# An antibody Fv against a Granulosicoccus HIT domain-containing protein

The surface covered by this antibody Fv, on a HIT domain-containing protein from Granulosicoccus, comprised two helical stretches, a short strand and neighboring loops, one rich in acidic residues. Every structure and outcome described here was computed, and none was measured.

Target sequence: MSIHPRILADTLEVCTTTSAHIRLMNDSRWPWLILLPVQDGIEELHDLTHQQRDGFMADVNQVSRVVQQVTSCKSVNVAMLGNVVAQLHCHVVARDEGDPNWPAPVWGFGSSVAYGAKPAETLMRAVIKSFR

Starting design: VH: QVQLQQSDAELVKPGASVKISCKASGYTFNKRSLHWAKQKPEQGLEWIGYIVPDIGFTKYNEKFKGKATLTADKSSSTAYMQLNSLTSEDSAVYFCKRGRDRHWGQGTTLTVSS VL: DIQMTQSPASLSVSVGETVTITCRASENIFNWLAWYQQKQGKSPQLLVYATSNLADGVPSRFSGSGSGTQYSLKINSLQSEDFGSYYCQHGNFFSLTFGGGTRLEIK

Predicted complex (target, then binder):
Amino acid sequence: MSIHPRILADTLEVCTTTSAHIRLMNDSRWPWLILLPVQDGIEELHDLTHQQRDGFMADVNQVSRVVQQVTSCKSVNVAMLGNVVAQLHCHVVARDEGDPNWPAPVWGFGSSVAYGAKPAETLMRAVIKSFR
Amino acid sequence: QVQLQQSDAELVKPGASVKISCKASGYTFNKRSLHWAKQKPEQGLEWIGYIVPDIGFTKYNEKFKGKATLTADKSSSTAYMQLNSLTSEDSAVYFCKRGRDRHWGQGTTLTVSS
Amino acid sequence: DIQMTQSPASLSVSVGETVTITCRASENIFNWLAWYQQKQGKSPQLLVYATSNLADGVPSRFSGSGSGTQYSLKINSLQSEDFGSYYCQHGNFFSLTFGGGTRLEIK
């Protein structure tokens, strides 16, 4: 039902599928989506049933695919990190040579740079279109 | 070997439309965006926009909205750019280019002349 | 949208001289800056990507540098084949932007 307040504060809404809430990290340094299962009380990947996990991971895969197609990035990083926010959330991040902190992970590097007017819409529109 | 083969030069009258093609080979067509750029004689390059062939998603430079329409045919691995309501200002060489990397088509010269 | 200002617009120099071409971005582009060489009638050819990485086959007399909003292409000891046009290109994840170009001519 509810999304953790820290996630709400740090992200912009994109869409909700039958399996996942999809949000955009409000950090324009990298194209960075976060998916959360729609089910309440999920903290670890193994808390999902087989059917719920299959649906959730299919959505993660679709976001990963469209992110690479839109950005032409060299690599997509997919990770679930629960130390600060226990609610299960999956990061999908476009990475390329010359991006901030390349080749190291994005987590913990520097300070976020919020999206300006309209730049976030491109990635959001593409993700929404991919789930038509 | 990645190749982008563009259609032949076009000579068209003002007010007409034209459709320029870019046939891709040597990679998975749906995996990358395909960009288009305009270059007038003795001038620089202008980015027109791109298409993501897999989902038909397009993004345009605001200057070219209404002028250019980008489409793709996944079955033939071919992208298209249609230019409408042609004027002499549309006379240029047009390039297709794969994503943000080094692969460019050879260019298609468009001449708009009465 | 990001604007790229390239200077100089043209340059007349002799073989053997050293040249620096600059690009200034309207905002931080995080080193996502490429340099292209274009000969008349041909498509652009990549020289440098991600600010300072030489593309395969590019002679070591070419070098790129910069950060933030200021970037440069340096050509040491010009050769006759180096004359032509040069463009910087910024390509973020969503769009491309080109500099206005620099025409490099034999004096």
């Amino acid at each position: 039902m509810s999304i953790h307040p820290r996630i709400l504060a740090d992200t912009l809404e994109v869409c909700t599928t039958t399996s996942a809430h999809i949000r955009l990290m409000n950090d324009s340094r990298w194209p960075w989506l976060i998916l959360l299962p729609v089910q309440d009380g999920i903290e670890e990947l193994h808390d999902l049933t087989h059917q719920q996990r299959d649906g959730f991971m299919a959505d993660v895969n679709q976001v990963s695919r469209v992110v690479q197609q839109v950005t032409s990035c060299k690599s997509v990083n997919v990770a679930m990190l629960g130390n600060v926010v226990a609610q299960l959330h999956c990061h999908v991040v476009a990475r390329d040579e010359g991006d901030p902190n390349w080749p190291a992970p994005v987590w913990g590097f520097g300070s976020s740079v919020a999206y300006g007017a309209k730049p976030a819409e491109t990635l959001m529109r593409a993700v929404i279109k991919s789930f038509r | 070997q990645v190749q982008l083969q563009q259609s032949d030069a076009e000579l068209v009258k003002p007010g007409a439309s034209v459709k320029i093609s870019c046939k891709a080979s040597g990679y998975t067509f749906n995996k990358r965006s395909l960009h288009w750029a305009k270059q007038k004689p003795e001038q620089g390059l202008e980015w027109i926009g791109y298409i993501v062939p897999d989902i038909g998603f397009t993004k345009y430079n605001e200057k070219f909205k209404g002028k250019a329409t980008l489409t793709a045919d996944k079955s033939s691995s071919t992208a298209y750019m249609q230019l409408n309501s042609l004027t002499s200002e549309d006379s240029a060489v047009y390039f297709c280019k794969r994503g943000r990397d080094r692969h460019w088509g050879q260019g298609t010269t468009l001449t708009v002349s009465s | 949208d990001i604007q790229m200002t390239q200077s100089p617009a043209s340059l007349s120099v002799s073989v053997g001289e050293t040249v620096t071409i600059t690009c200034r971005a309207s905002e931080n582009i995080f080193n996502w800056l490429a340099w292209y060489q274009q000969k008349q009638g041909k498509s652009p050819q990549l020289l440098v990507y991600a600010t300072s990485n030489l593309a395969d086959g590019v002679p070591s007399r070419f070098s790129g540098s910069g950060s933030g909003t200021q970037y440069s292409l340096k050509i040491n000891s010009l050769q006759s084949e180096d004359f032509g046009s040069y463009y910087c290109q910024h390509g973020n994840f969503f769009s491309l932007t080109f500099g206005g170009g620099t025409r490099l001519e034999i004096k």

Numbering runs sequentially along each chain. Binder residues are marked VH or VL, and all others are the target's. Each round was compared with the incumbent, the best design up to that point.

## Round 1: VL p.Phe93Leu

VL p.Phe93Leu scored below the starting design. In CDR-L3, the phenylalanine had rested against Pro31, Thr71, Cys73, Ala94 and Asp96. Leucine kept Pro31 and Thr71 and reached Leu123, but lost the rest, suggesting that a flat ring filled this site better than a branched chain.

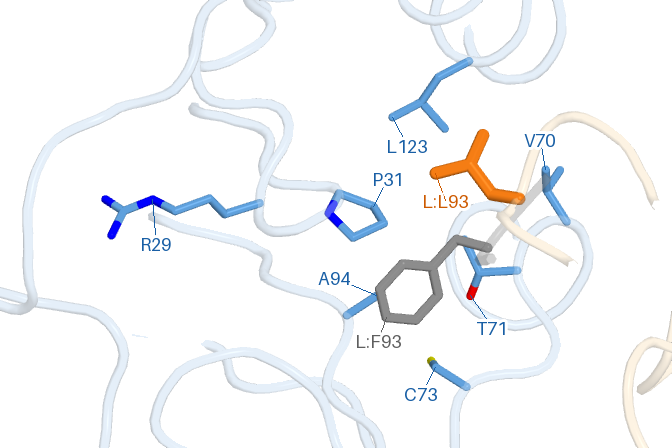
VL p.Phe93Leu near Pro31, Thr71, Cys73 and Leu123, with the old side chain gray, the new one orange and target residues blue. Only one of the repeated predictions is pictured each time, with dashes for its possible hydrogen bonds; the text goes by what most predictions agree on, which may be fewer bonds.

## Round 2: VH p.Gly56Glu

Computed binding held level with VH p.Gly56Glu. The CDR-H2 glycine had only grazed Lys129, whereas glutamate hydrogen-bonded to it through its own backbone. No salt bridge appeared, and the swap was dropped.

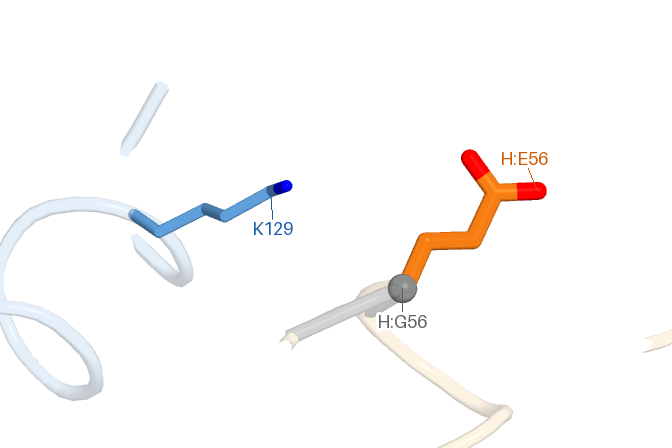
VH p.Gly56Glu beside Lys129.

## Round 3: VH p.Ser33Asn/p.Tyr50Ile and VL p.Trp32Ser

The combination of VH p.Ser33Asn/p.Tyr50Ile and VL p.Trp32Ser was predicted to be severely damaging. VH Asn33 added hydrogen bonds around Val70 and Ser72, but VH Ile50 lost the tyrosine's faint contact with Val70 and Thr122. VL Ser32 kept a hydrogen bond to the Gly98 backbone without the tryptophan's packing against Gly98 and Asp99. Removing two aromatic rings may have been costly, though no single swap could be blamed.

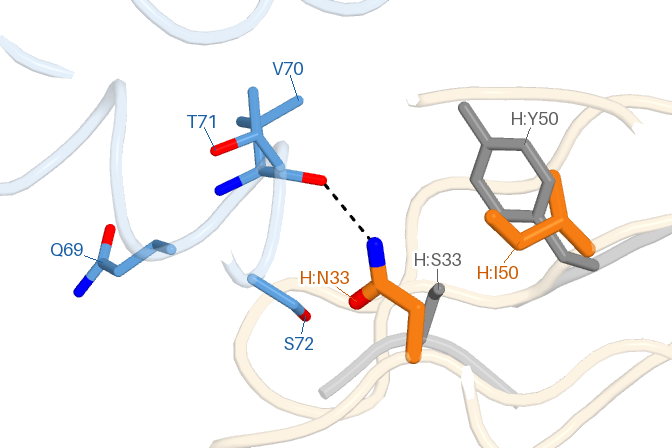
VH p.Ser33Asn/p.Tyr50Ile near Gln69, Val70, Thr71 and Ser72, with the old binder overlaid on the new pose.

## Round 4: VH p.Phe57Val

The calculation favored VH p.Phe57Val, which became the incumbent. The CDR-H2 phenylalanine had spanned Thr122, Arg125, Ala126 and Lys129 on one helix, while valine touched just Arg125 and Ala126. Elsewhere, VH Arg32 met Gln68 and VH Tyr50 settled against Thr122, although some other contacts were lost. The smaller side chain may have let the heavy chain seat more comfortably.

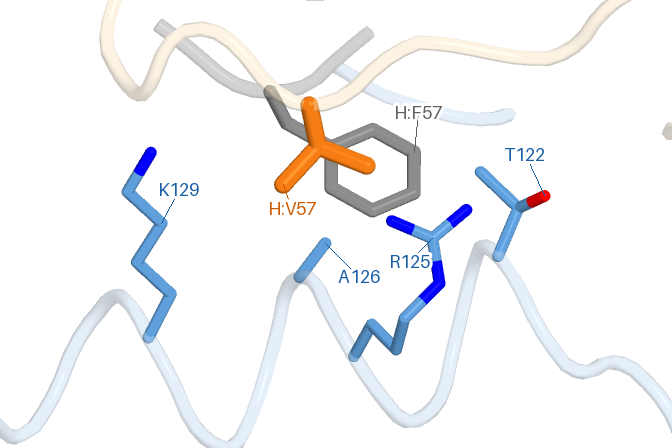
VH p.Phe57Val beside Thr122, Arg125, Ala126 and Lys129.

## Round 5: VL p.Phe93Ile

With VL p.Phe93Ile, computed binding fell steeply. Isoleucine retained Pro31 and Thr71 and found Ala120 and Leu123, but gave up Cys73, Ala94, Arg95, Asp96 and Asp99. As with leucine, hydrophobicity alone apparently could not replace the ring's reach toward the strand and acidic loop.

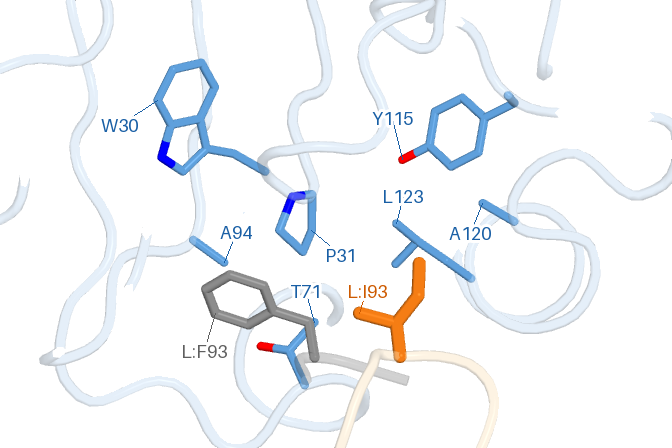
VL p.Phe93Ile near Pro31, Thr71, Ala94, Ala120 and Leu123.

## Round 6: VH p.Gly56Asp

VH p.Gly56Asp was predicted to be tolerated, without gain. Like glutamate, aspartate turned a glancing contact with Lys129 into a hydrogen bond from the binder's backbone. Neither acid seemed to exploit the lysine's charge, and glycine stayed.

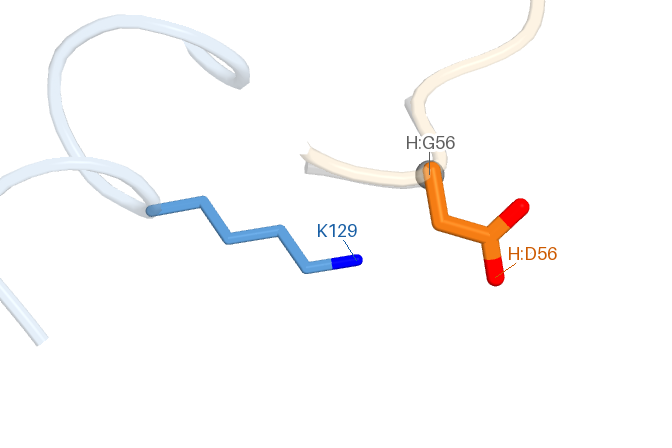
VH p.Gly56Asp beside Lys129.

## Round 7: VL p.Trp32Phe

The design carrying VL p.Trp32Phe was predicted to bind more tightly and took over as incumbent. In CDR-L1, phenylalanine lost the tryptophan's hydrogen bond to the Gly98 backbone but still lay against Gly98 and Asp99. Neighboring VL Asn31 now bonded to Gly98, backbone to backbone, and VH Arg100 rested against Asp96. The smaller ring plausibly let the loops approach each other while preserving aromatic packing.

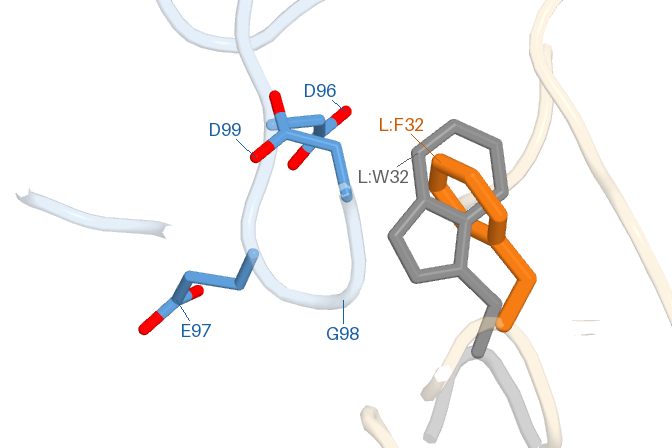
VL p.Trp32Phe beside Asp96, Glu97, Gly98 and Asp99.

## Round 8: VH p.Ser33Asn

Alone, VH p.Ser33Asn scored about the same as the incumbent and was not kept. This CDR-H1 asparagine preserved the serine's hydrogen bonds with Gln69 and Ser72 and added one to the Val70 backbone, while VL Phe94 lost Leu123. The result suggested that round 3 had suffered mainly from its other swaps.

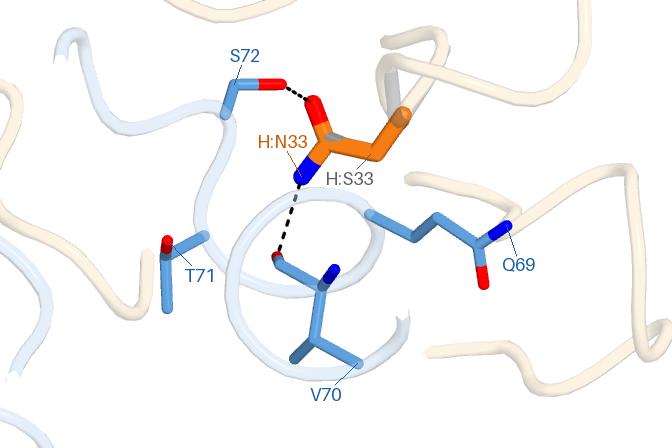
VH p.Ser33Asn beside Gln69, Val70, Thr71 and Ser72.

## Round 9: VH p.Lys31Asp/p.Ser33Asn/p.Arg100Gly

Computed binding went up with VH p.Lys31Asp/p.Ser33Asn/p.Arg100Gly, and all three swaps were carried forward. VH Asp31, like the lysine, only brushed Gln68 and Gln69, and VH Asn33 again bonded to Val70. In CDR-H3, VH Gly100 gave up the arginine's salt bridge with Asp96 and hydrogen bond to the Thr71 backbone, while VH Ile55 gained Val66 and Lys129.

Since the asparagine alone had been neutral, the gain presumably required at least one of the other swaps. The contacts did not readily explain it.

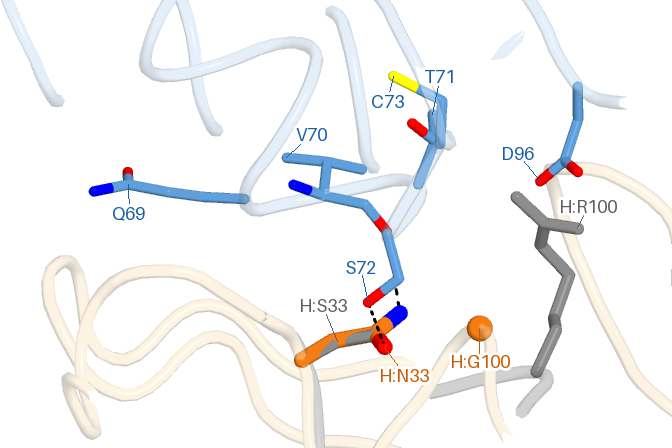
VH p.Ser33Asn/p.Arg100Gly near Gln69, Val70, Thr71, Ser72 and Asp96.

## Round 10: VL p.Asn53Ile

The calculation was indifferent to VL p.Asn53Ile, which was set aside. Both side chains at this CDR-L2 position merely skimmed Glu97, probably too lightly for polarity to matter.

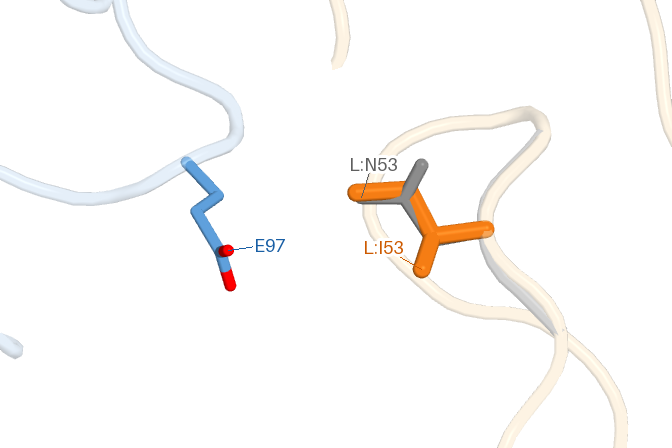
VL p.Asn53Ile beside Glu97.

## Round 11: VH p.Ile55Val and VL p.Phe30Tyr/p.Leu96Ser

Together, VH p.Ile55Val and VL p.Phe30Tyr/p.Leu96Ser left predicted binding essentially unchanged, so the incumbent stood. VH Val55 still touched Lys129 but lost the hydrogen bond to it, and exchanged Val66 for Ala126 and Ser130. Either ring at VL 30 lay against Pro100, and neither residue at VL 96 made lasting target contact.

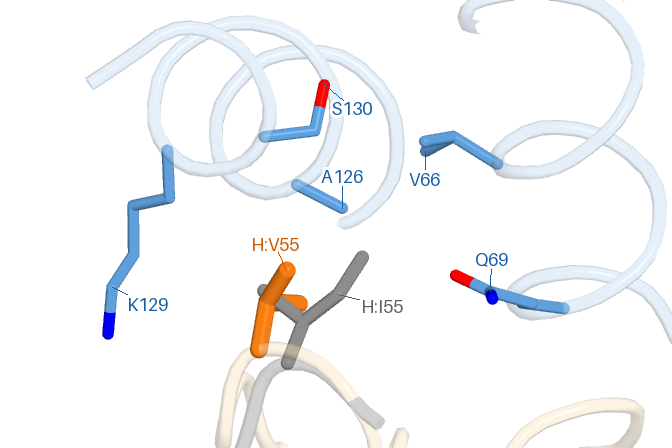
VH p.Ile55Val near Val66, Ala126, Lys129 and Ser130.

## Round 12: VH p.Val57Phe and VL p.Ala50Leu/p.Phe93Tyr

VH p.Val57Phe with VL p.Ala50Leu/p.Phe93Tyr was disfavored by the calculation. VH Phe57 regained its broad helix contact, and VL Leu50 reached Gly98 as well as Glu97. VL Tyr93, however, held only Pro31 and Thr71, perhaps because its hydroxyl did not fit, and VH Asn33 lost bonds made through its backbone. Earlier rounds cast suspicion on VH 57 and VL 93, but the effects were not separated.

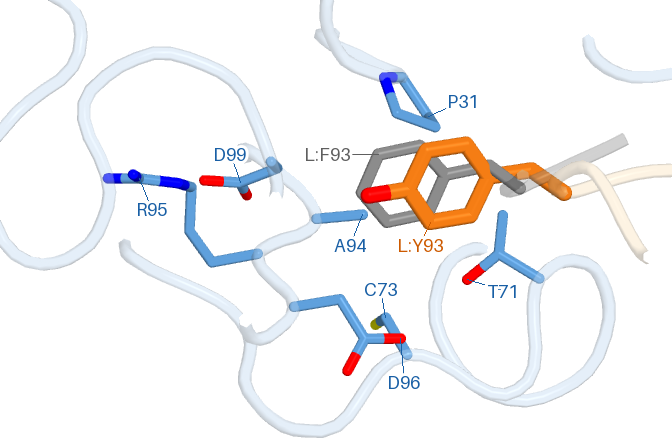
VL p.Phe93Tyr near Pro31, Thr71, Cys73, Ala94 and Asp96.

## Round 13: VL p.Tyr49His

VL p.Tyr49His scored on a par with the incumbent and was not adopted. This framework histidine hydrogen-bonded to Glu97, which tyrosine had scarcely reached. At the rim of an interface, such a bond may simply replace one with water.

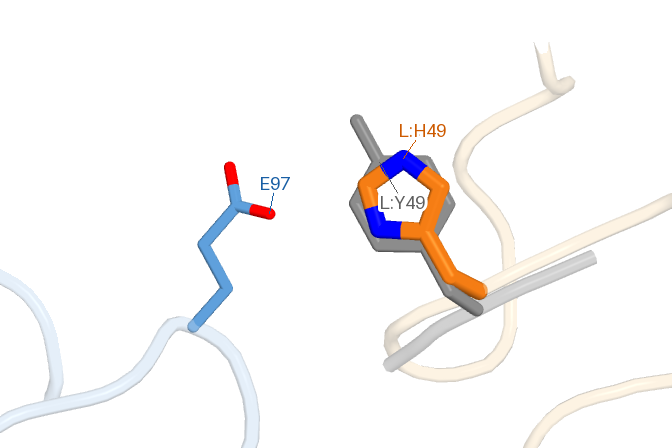
VL p.Tyr49His beside Glu97.

## Round 14: VL p.Asn31Ser

Predicted binding hardly moved with VL p.Asn31Ser, and asparagine remained. Serine kept both the packing and the backbone-to-backbone bond with Gly98, implying that the main chain did most of the work.

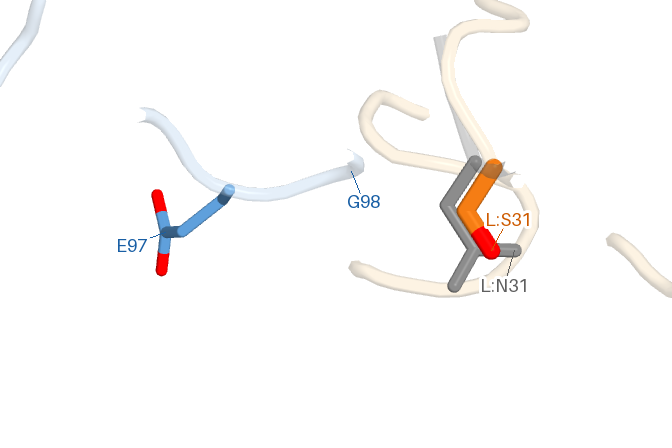
VL p.Asn31Ser beside Glu97 and Gly98.

## What the target wants

The best design emerged in round 9 and carried VH p.Lys31Asp/p.Ser33Asn/p.Phe57Val/p.Arg100Gly and VL p.Trp32Phe. It scored far above the start, with a confidently predicted interface.

Final design: VH: QVQLQQSDAELVKPGASVKISCKASGYTFNDRNLHWAKQKPEQGLEWIGYIVPDIGVTKYNEKFKGKATLTADKSSSTAYMQLNSLTSEDSAVYFCKRGGDRHWGQGTTLTVSS VL: DIQMTQSPASLSVSVGETVTITCRASENIFNFLAWYQQKQGKSPQLLVYATSNLADGVPSRFSGSGSGTQYSLKINSLQSEDFGSYYCQHGNFFSLTFGGGTRLEIK

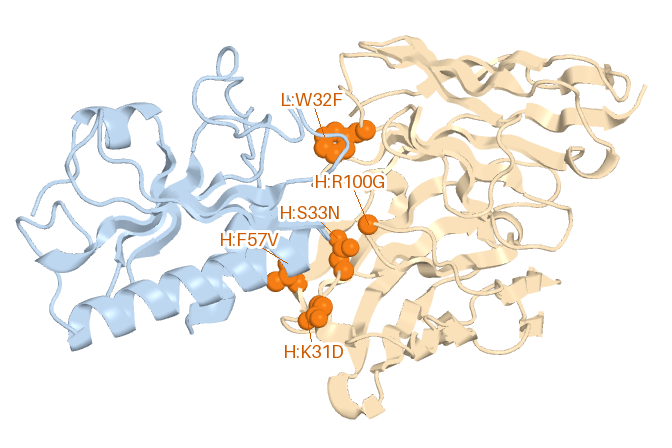
The whole final complex, with the target pale blue, the binder pale orange and side chains that differ from the start as orange spheres.

The predictions favored phenylalanine at VL 93, reaching from Pro31 and Thr71 to the strand and acidic loop. They preferred phenylalanine to tryptophan at VL 32, against Gly98 and Asp99, and compact valine at VH 57, against Ala126. A small polar residue at VH 33, serine or asparagine, supplied hydrogen bonds around Gln69 and Ser72, while VL 31 held Gly98 through its backbone. The salt bridge from VH 100 was dispensable, at least alongside its companion swaps.

The calculations argued against branched aliphatic residues at VL 93, a bulky ring at VH 57, and stripping the rings from VH 50 and VL 32 together. Extra hydrogen bonds to Lys129 or Glu97 brought no predicted benefit by themselves.